Changing a minibinder against a bacterial prolyl isomerase

The target is a peptidyl-prolyl cis-trans isomerase from the bacterial family Kangiellaceae, an enzyme that helps proteins fold by flipping the peptide bond before proline. The binder is a 64-residue minibinder. Its structures are computed models, and each change in binding was likewise predicted, not measured.

Target sequence, possibly one domain of the full protein: MPLPKLLTLKTTQGDIVIRLFEDTPYTAANFIKLAQQGFYDKSYFHRVIPNFVAQGGGRFGDGSGSVGYSIREELNQRSHRYGTIGMATSGKDTGGGQFFINLAPNLHLDSNYTIFAEVIAGMEVALKLKQNDQVLVVEIN
Starting binder sequence: MTEREELLKKLEKEIKKRNKIKPINFSDEQKDVIVEKLLKAKDKDKTLKLILDFVQLGSGPPNN

In silico complex, binder last:
């Protein structure tokens, strides 16, 4: 049975529709599982840097709130271009709950962060995100 | 010296300083991407710190 490919991030700035990539199946499945479990409900964009990234998936506004496990990187030939979504990593002890939306080309991240999704609608909403905006819920379409 | 050239030197100086603690390796093309972001930034020192911290220290939560 194929995994869901489209999810809607319903945020405090509006809706962002993302498409999950098939070449990162473990990362995509982890994101879907966390969404189904409510992990992202009322989560925060705790680090938003203009012309760089909007980072979210933290359950608290300071970037804390881990999943208690980690997943390995699924590096591929994709580049961190405008509107792609990467999996945040925290180093040694934290899991892969956090993600970042590339608000501009970020080629300096290539080969270091899994690119597992892309925005297909609502990029203008993503560009409005500010620190402490929230994902209210992730809807699986 | 142009602002771009000044920012590139600033970036290379900061990379050299940080490499004494934990290695960062960027291609010339990747450095150009960072410099473009610094050109657009209002607080260039803060922006440079945030970009390099993201890469060197990881993008996720620092303590969980």
């Amino acid at each position: 049975m194929p995994l869901p490919k489209l999810l809607t991030l319903k945020t405090t700035q509006g809706d962002i529709v993302i498409r999950l990539f098939e070449d990162t199946p473990y990362t995509a499945a982890n994101f879907i599982k966390l969404a189904q479990q409510g992990f992202y409900d009322k989560s925060y964009f705790h680090r938003v840097i203009p012309n760089f990234v909007a980072q979210g998936g933290g359950r608290f506004g300071d970037g804390s709130g881990s999943v208690g496990y980690s997943i390995r990187e699924e590096l591929n030939q994709r580049s961190h271009r405008y509107g792609t979504i990467g999996m945040a990593t925290s180093g040694k002890d934290t899991g892969g709950g956090q993600f970042f939306i590339n608000l501009a080309p970020n080629l300096h991240l290539d080969s270091n962060y899994t690119i597992f999704a892309e925005v297909i609608a609502g990029m203008e909403v993503a560009l409005k995100l500010k620190q402490n905006d929230q994902v209210l819920v992730v809807e699986i379409n | 010296m142009t602002e771009r050239e000044e920012l590139l030197k600033k970036l290379e100086k900061e990379i050299k300083k940080r490499n004494k603690i934990k290695p960062i390796n960027f291609s010339d093309e990747q450095k150009d991407v960072i410099v473009e972001k610094l050109l657009k930034a209002k607080d260039k020192d803060k922006t440079l710190k945030l970009i390099l911290d993201f890469v060197q220290l990881g993008s996720g939560p620092p303590n969980n």

The site on the target has three kinds of surface. One is oily and partly aromatic: I49, F52, V53, F100, L109 and Y113. Beside it lies a more polar edge with N51, P105, N106 and H108. On the other side, loops running from A88 to T94 and from G95 to Q98 expose much backbone, with R47 and Q55 nearby. In the starting model, the binder's F54 sat among the oily residues, its helix 2 lay along H108, and its S59 met the loop at T89. Each mutant below was compared with the baseline, the best design so far. The contacts of the old residues are given first, so that a reader can guess the outcome.

The first mutant was Q30L+I34T+P61E. In the starting design, Q30 and I34 on helix 2 both packed against the target's H108, while P61, in the loop near the binder's end, only grazed G63. The predicted binding outcome, with the baseline as the point of comparison, was a loss. The model gave no reliable placement for this mutant, so there were no new contacts to read. One possible factor is that threonine offers H108 less oily surface than isoleucine, but the three substitutions cannot be separated. The baseline stayed as it was.

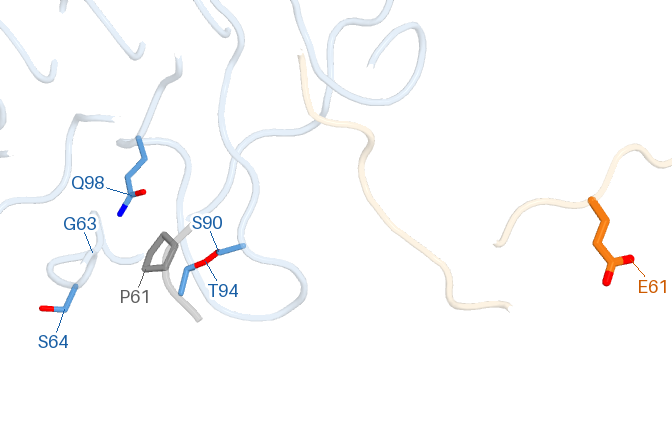
P61E laid onto the earlier design's pose, with the old side chain in gray, the new one in orange and target residues G63, S64, S90, T94 and Q98 in blue. Only one of the repeated predictions is pictured each time, with dashes for its possible hydrogen bonds; the description keeps to bonds found in a majority of the models.

Next came V33S+L50Q+S59Q. V33 on helix 2 packed on L107 and H108, L50 on helix 3 packed on I49, and S59 in the loop packed on A88 and hydrogen-bonded with T89 and Q55. Predicted affinity for the mutant was improved. S33 now made only light contact, and Q50 still packed on I49. The side chain of Q59 hydrogen-bonded to S90 and to the backbone of A88 and T94, and it also packed on Q98. The longer, polar glutamine probably suits this exposed backbone, though the gain belongs to the three substitutions together. This mutant became the baseline.

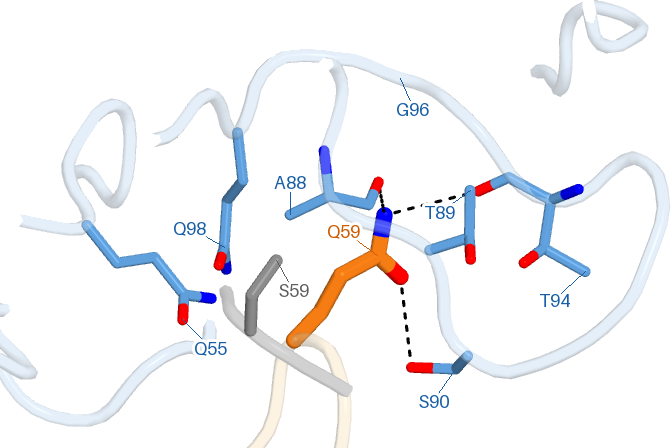
S59Q, with the old binder laid onto the new pose, beside target residues Q55, A88, T89, S90, T94, G96 and Q98.

G60N changed a loop glycine whose backbone hydrogen-bonded to the target's H46. Incorporating it was predicted not to alter affinity. N60 lightly touched R47 and G63 but lost the H46 bond. Elsewhere, P61 and N63 let go of R47, while K37 and F54 gained packing on N106 and Q55. These small exchanges may simply have balanced out. The baseline was kept.

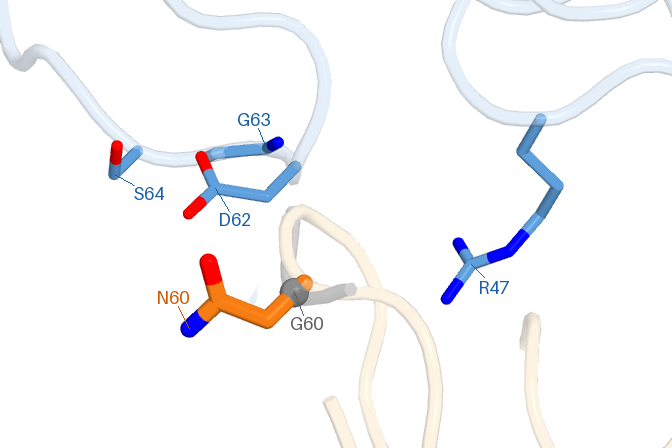
G60N beside target residues R47, D62, G63 and S64.

F26R+Q50D+F54H followed. F26 brushed H108, Q50 packed on I49, and F54 was buried among F52, V53, F100, L109 and Y113. The predicted binding outcome against the baseline was a large loss, and no trustworthy pose emerged. Histidine is more polar than phenylalanine and probably fits that oily pocket less well, but the other two substitutions may share the blame. The baseline was unchanged.

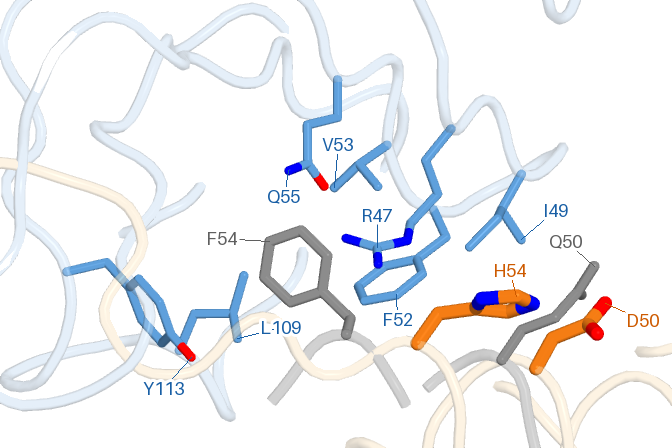
F54H and Q50D laid onto the earlier design's pose, beside target residues R47, I49, F52, V53, Q55, L109 and Y113.

Q30L was then tried alone. In this baseline, the Q30 side chain packed on H108 and also hydrogen-bonded to its backbone. Predicted affinity was badly compromised, again without a dependable pose. Leucine is of similar size but cannot form that hydrogen bond, which is the likeliest reason. The baseline stayed.

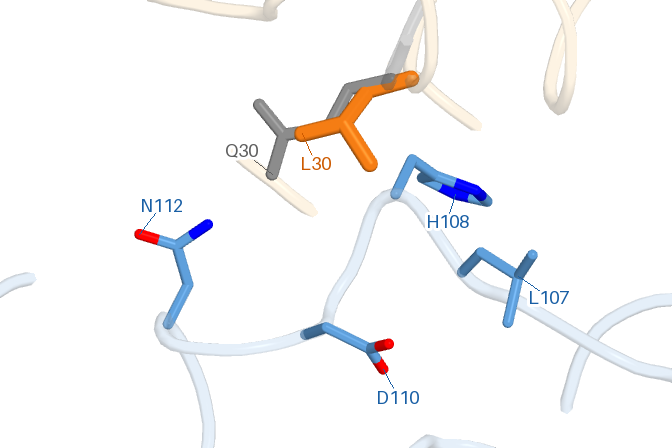
Q30L beside target residues L107, H108, D110 and N112.

K37I+I51H+N63S touched three regions. K37 on helix 2 packed on F52 and hydrogen-bonded to N106 and to the backbone of N51 and P105. I51 on helix 3 packed on F52 and H108, and N63 near the end of the chain packed on R47. Incorporating the three was predicted to leave affinity about the same. I37 kept only faint contact with P105, N106 and H108, H51 packed where I51 had, and S63 added a hydrogen bond to R47. G60 lost its bond to H46. Perhaps the new bond helped offset those that were lost. The mutant was not carried forward.

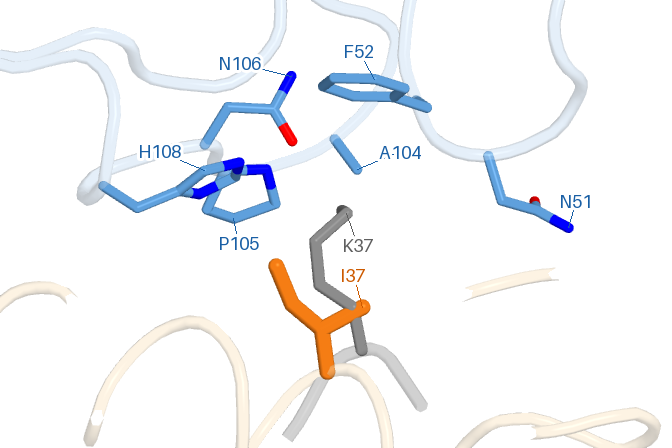
K37I beside target residues N51, F52, A104, P105, N106 and H108.

K22L+F26A+I34V+K37M came next. K22, in a loop, skimmed S90, and F26 skimmed H108. I34 packed on H108, and K37 had the packing and hydrogen bonds just described. The predicted binding outcome, measured against the baseline, was a large loss, with no settled pose to inspect. Methionine cannot replace lysine's charge or its hydrogen bonds, which may have contributed, but four substitutions arrived together. The baseline held.

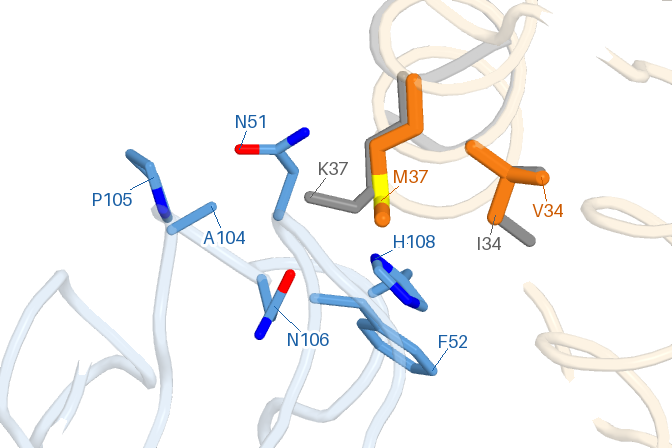
K37M and I34V beside target residues N51, F52, A104, P105, N106 and H108.

In Q50V+Q59T+N63K, the old Q50 packed on I49, Q59 held the loop from A88 to Q98 through packing and several hydrogen bonds, and N63 packed on R47. Predicted affinity was compromised. V50 packed on F52 instead, T59 kept A88 but lost its contacts with S90, T94 and Q98, and K63 found no lasting partner. Q30 also lost its hydrogen bond to H108. The smaller threonine probably cannot cover as much of the loop as glutamine, though its share of the loss is unknown. The baseline remained.

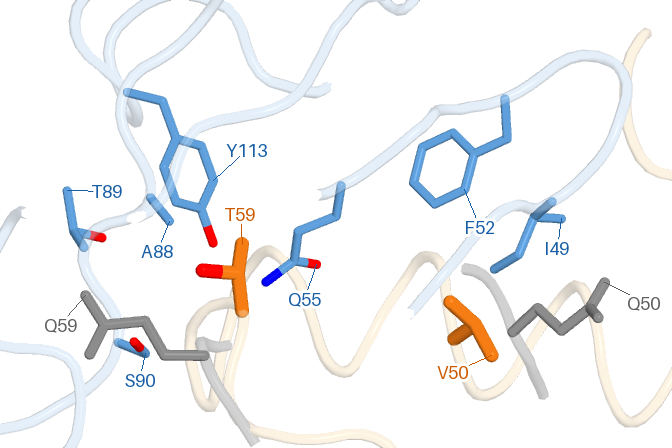
Q59T and Q50V beside target residues I49, F52, Q55, A88, T89, S90 and Y113.

S27T+I34Y+K37I+P61K was a broader mutant. S27 had no lasting contact, I34 packed on H108, K37 packed on F52 and hydrogen-bonded around N51, P105 and N106, and the backbone of P61 bonded to R47. Incorporating all four was predicted to boost affinity. The binder shifted its pose. Y34 packed on both F52 and H108, I37 kept F52, K61 lightly touched D62 and G63, and T27 still had no lasting partner. The K22 side chain now hydrogen-bonded to the backbone of S90. The larger aromatic tyrosine may well help by covering more of the surface, but no single substitution can be credited. This mutant became the new baseline.

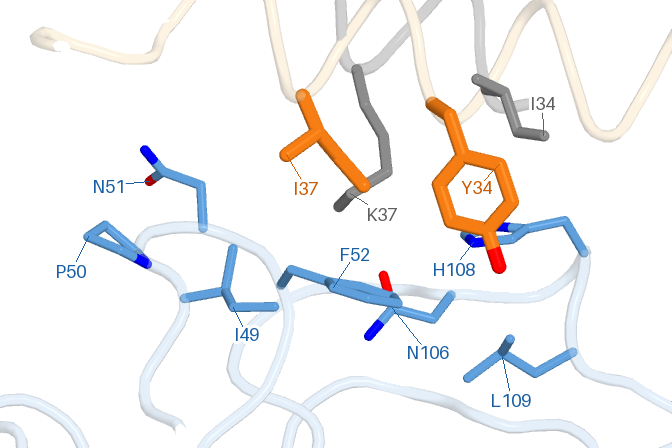
K37I and I34Y beside target residues I49, P50, N51, F52, N106, H108 and L109.

Against that baseline came I37R+L57E+G58V. I37 packed on F52, L57 in the loop after helix 3 grazed R47 and S90, and the backbone of G58 hydrogen-bonded to Q55. The predicted outcome relative to the baseline was a large loss, and the model could not place the mutant reliably. Two oily side chains had given way to charged ones, which may be costly here, but the cause cannot be pinned to one position. The baseline stayed.

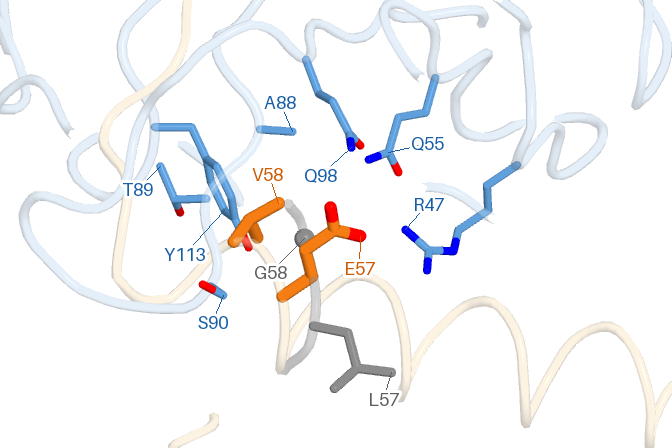
G58V and L57E laid onto the earlier design's pose, beside target residues R47, Q55, A88, T89, S90, Q98 and Y113.

L57F changed that same loop leucine alone, with its faint contacts to R47 and S90. Predicted affinity was greatly improved. F57 itself still touched the target only lightly, at R47, T89 and S90. Its neighbors changed more: the backbones of G58 and Q59 both hydrogen-bonded to S90, and the Q59 side chain reached the backbone of G97. The bulkier aromatic ring may help settle this loop, since its direct contacts look too slight to explain the gain. L57F was carried forward.

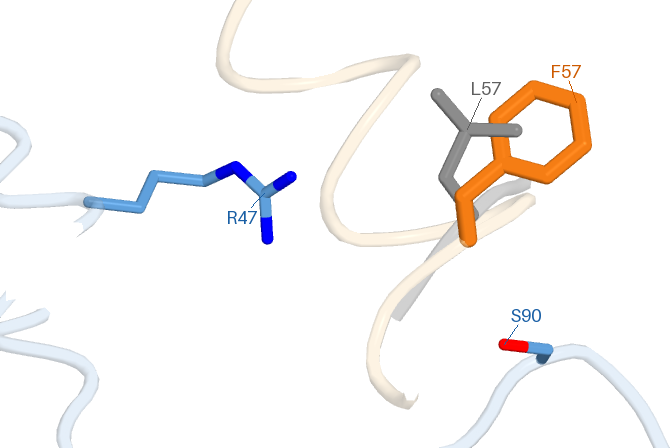
L57F beside target residues R47 and S90.

Q59N shortened a side chain that packed on A88, T89, G95, G96 and Q98 and hydrogen-bonded to the backbone of A88, G97 and Q98. Incorporating it was predicted to reduce affinity. N59 still packed on A88, T89 and Q98, and it bonded to S90 and T94, but its packing on the two glycines was gone. Asparagine carries the same amide on a shorter chain, so reduced reach is the probable reason. The baseline was kept.

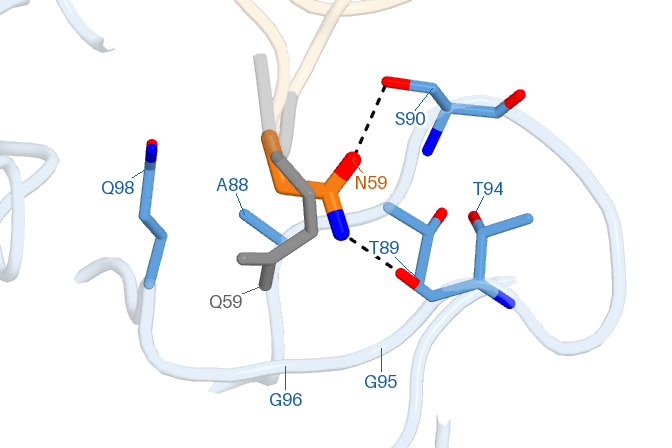
Q59N beside target residues A88, T89, S90, T94, G95, G96 and Q98.

Q56E altered the end of helix 3, where Q56 barely met S90. The predicted binding outcome, with the baseline as reference, was a large loss. E56 had no lasting contact and the pose shifted. K22 lost its bond to S90, G58 its bond to Q55, and the Q59 side chain its bond to A88. The substitution adds a negative charge, but the contacts do not show why that should matter so much. The baseline was unchanged.

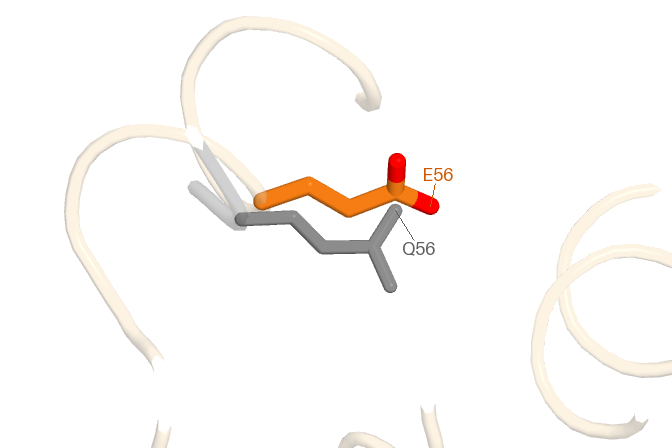
Q56E, with no target residue close enough to be drawn.

I51K+D53N+V55Q altered three helix 3 residues. I51 packed on F52, D53 lay near R47, and V55 lightly touched T89, S90, G91 and Y113. Predicted affinity was badly compromised, and no firm pose was found. Placing lysine's charge against the oily F52 is one plausible problem, though the three effects cannot be told apart. The baseline remained.

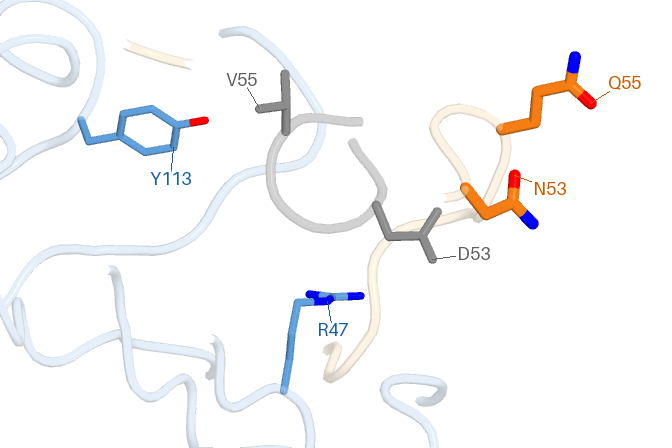
V55Q and D53N laid onto the earlier design's pose, beside target residues R47 and Y113.

F57Y changed one aromatic residue into another, at a position that skimmed R47, T89 and S90. Incorporating it was predicted not to alter affinity appreciably. Y57 made the same light contacts, so the added hydroxyl seems to have found nothing new to do. The baseline stayed with phenylalanine.

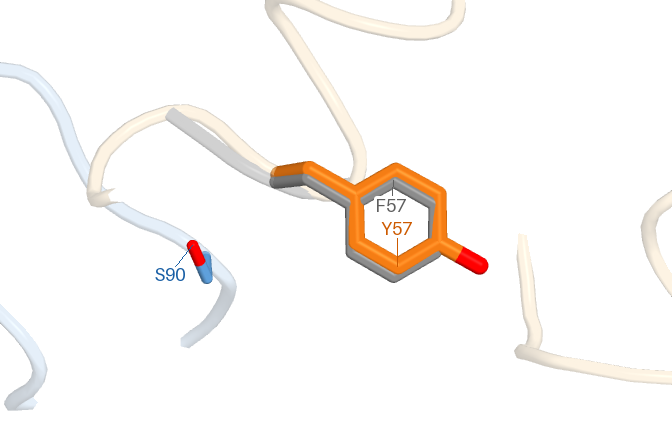
F57Y beside target residue S90.

Q30M+I37R+K40E changed helix 2. The Q30 side chain hydrogen-bonded to the backbone of H108, I37 packed on F52, and K40 packed on N51. The predicted outcome against the baseline was a large loss. Yet R37 gained hydrogen bonds to N106 and to the backbone of N51 and P105, and E40 bonded to N51. M30 packed on H108 without the old hydrogen bond, and F54 lost its packing on Y113. The loss of glutamine's polar group at position 30 may matter, but the contacts do not fully explain so large a drop. The baseline held.

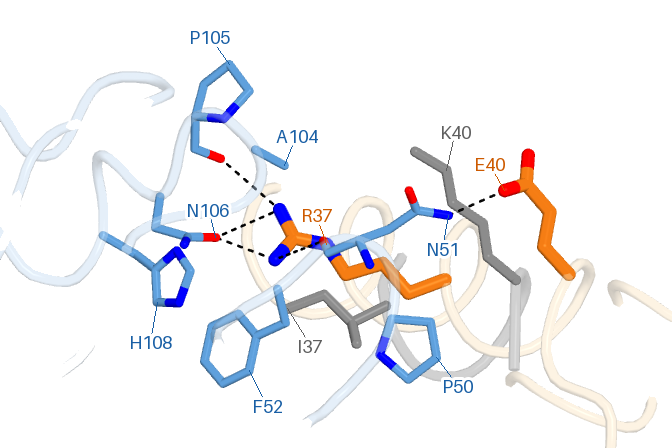
I37R and K40E beside target residues P50, N51, F52, A104, P105, N106 and H108.

S33Q+K40Q+Q50N was the last mutant. S33 packed on H108, K40 packed on N51, and Q50 packed on I49 while its side chain hydrogen-bonded to the backbone of V48. Predicted affinity was badly compromised. Q33 still packed on H108, Q40 only brushed N51, and N50 kept I49 but lost V48. Q59 also lost its bond to G97. Asparagine's shorter side chain may explain the missing V48 bond, but not the whole result. The baseline was not replaced.

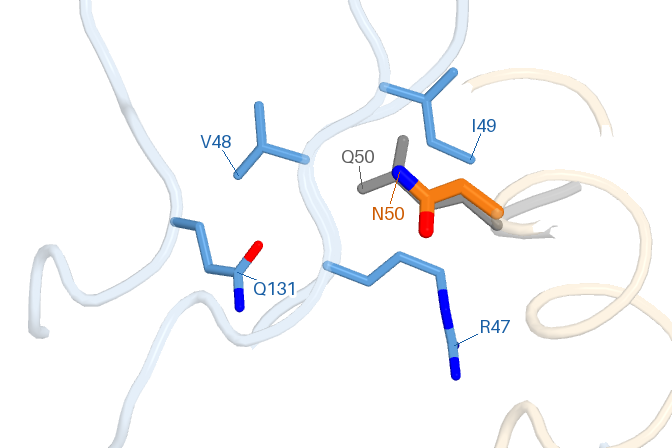
Q50N beside target residues R47, V48, I49 and Q131.

The best design overall was therefore the L57F mutant, predicted to bind far better than the starting design. It differs from the start by V33S, L50Q, S59Q, S27T, I34Y, K37I, P61K and L57F.

Sequence of the best design: MTEREELLKKLEKEIKKRNKIKPINFTDEQKDSYVEILLKAKDKDKTLKQILDFVQFGQGKPNN

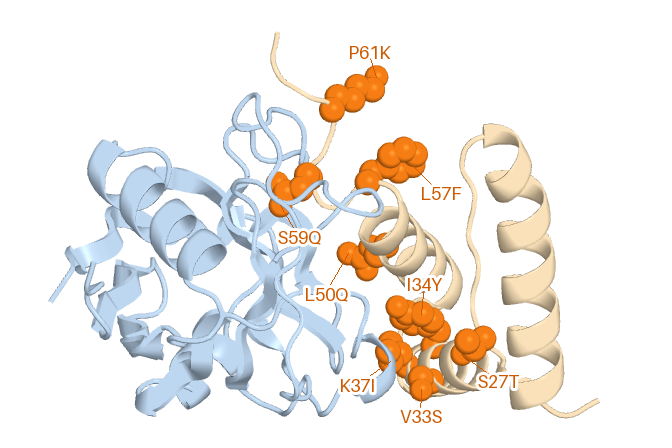
The whole complex, with the target in pale blue, the binder in pale orange and the side chains that differ from the start shown as orange spheres.

What does this target want from a binder? The predictions favor an oily center flanked by well-placed polar side chains. F54 fills the pocket formed by F52, V53, F100 and Y113, and the one mutant that replaced it, along with two other residues, lost heavily. Around it, I51 and I37 pack on F52, and Y34 spans F52 and H108. Tyrosine at 34 arrived in a winning group, while threonine and valine there appeared only in losing ones. Isoleucine at 37 appeared in a winning group and a neutral one; arginine appeared in two losing groups, even when it formed hydrogen bonds.

The polar positions call for the right length as well as the right chemistry. Glutamine is favored at 30, where leucine alone was costly, and at 59, where asparagine alone was worse. At 50, glutamine came in with a winning group, while aspartate, valine and asparagine all sat in losing ones. Position 57 favors an aromatic residue: phenylalanine alone brought a large predicted gain, and tyrosine matched it.

As for what to avoid, every mutant that introduced an acidic residue was predicted to lose. Only Q56E shows this in isolation, so elsewhere it is a caution, not a rule. The predictions also advise against shortening the glutamines that reach the target's backbone, and against judging a substitution by its new hydrogen bonds alone.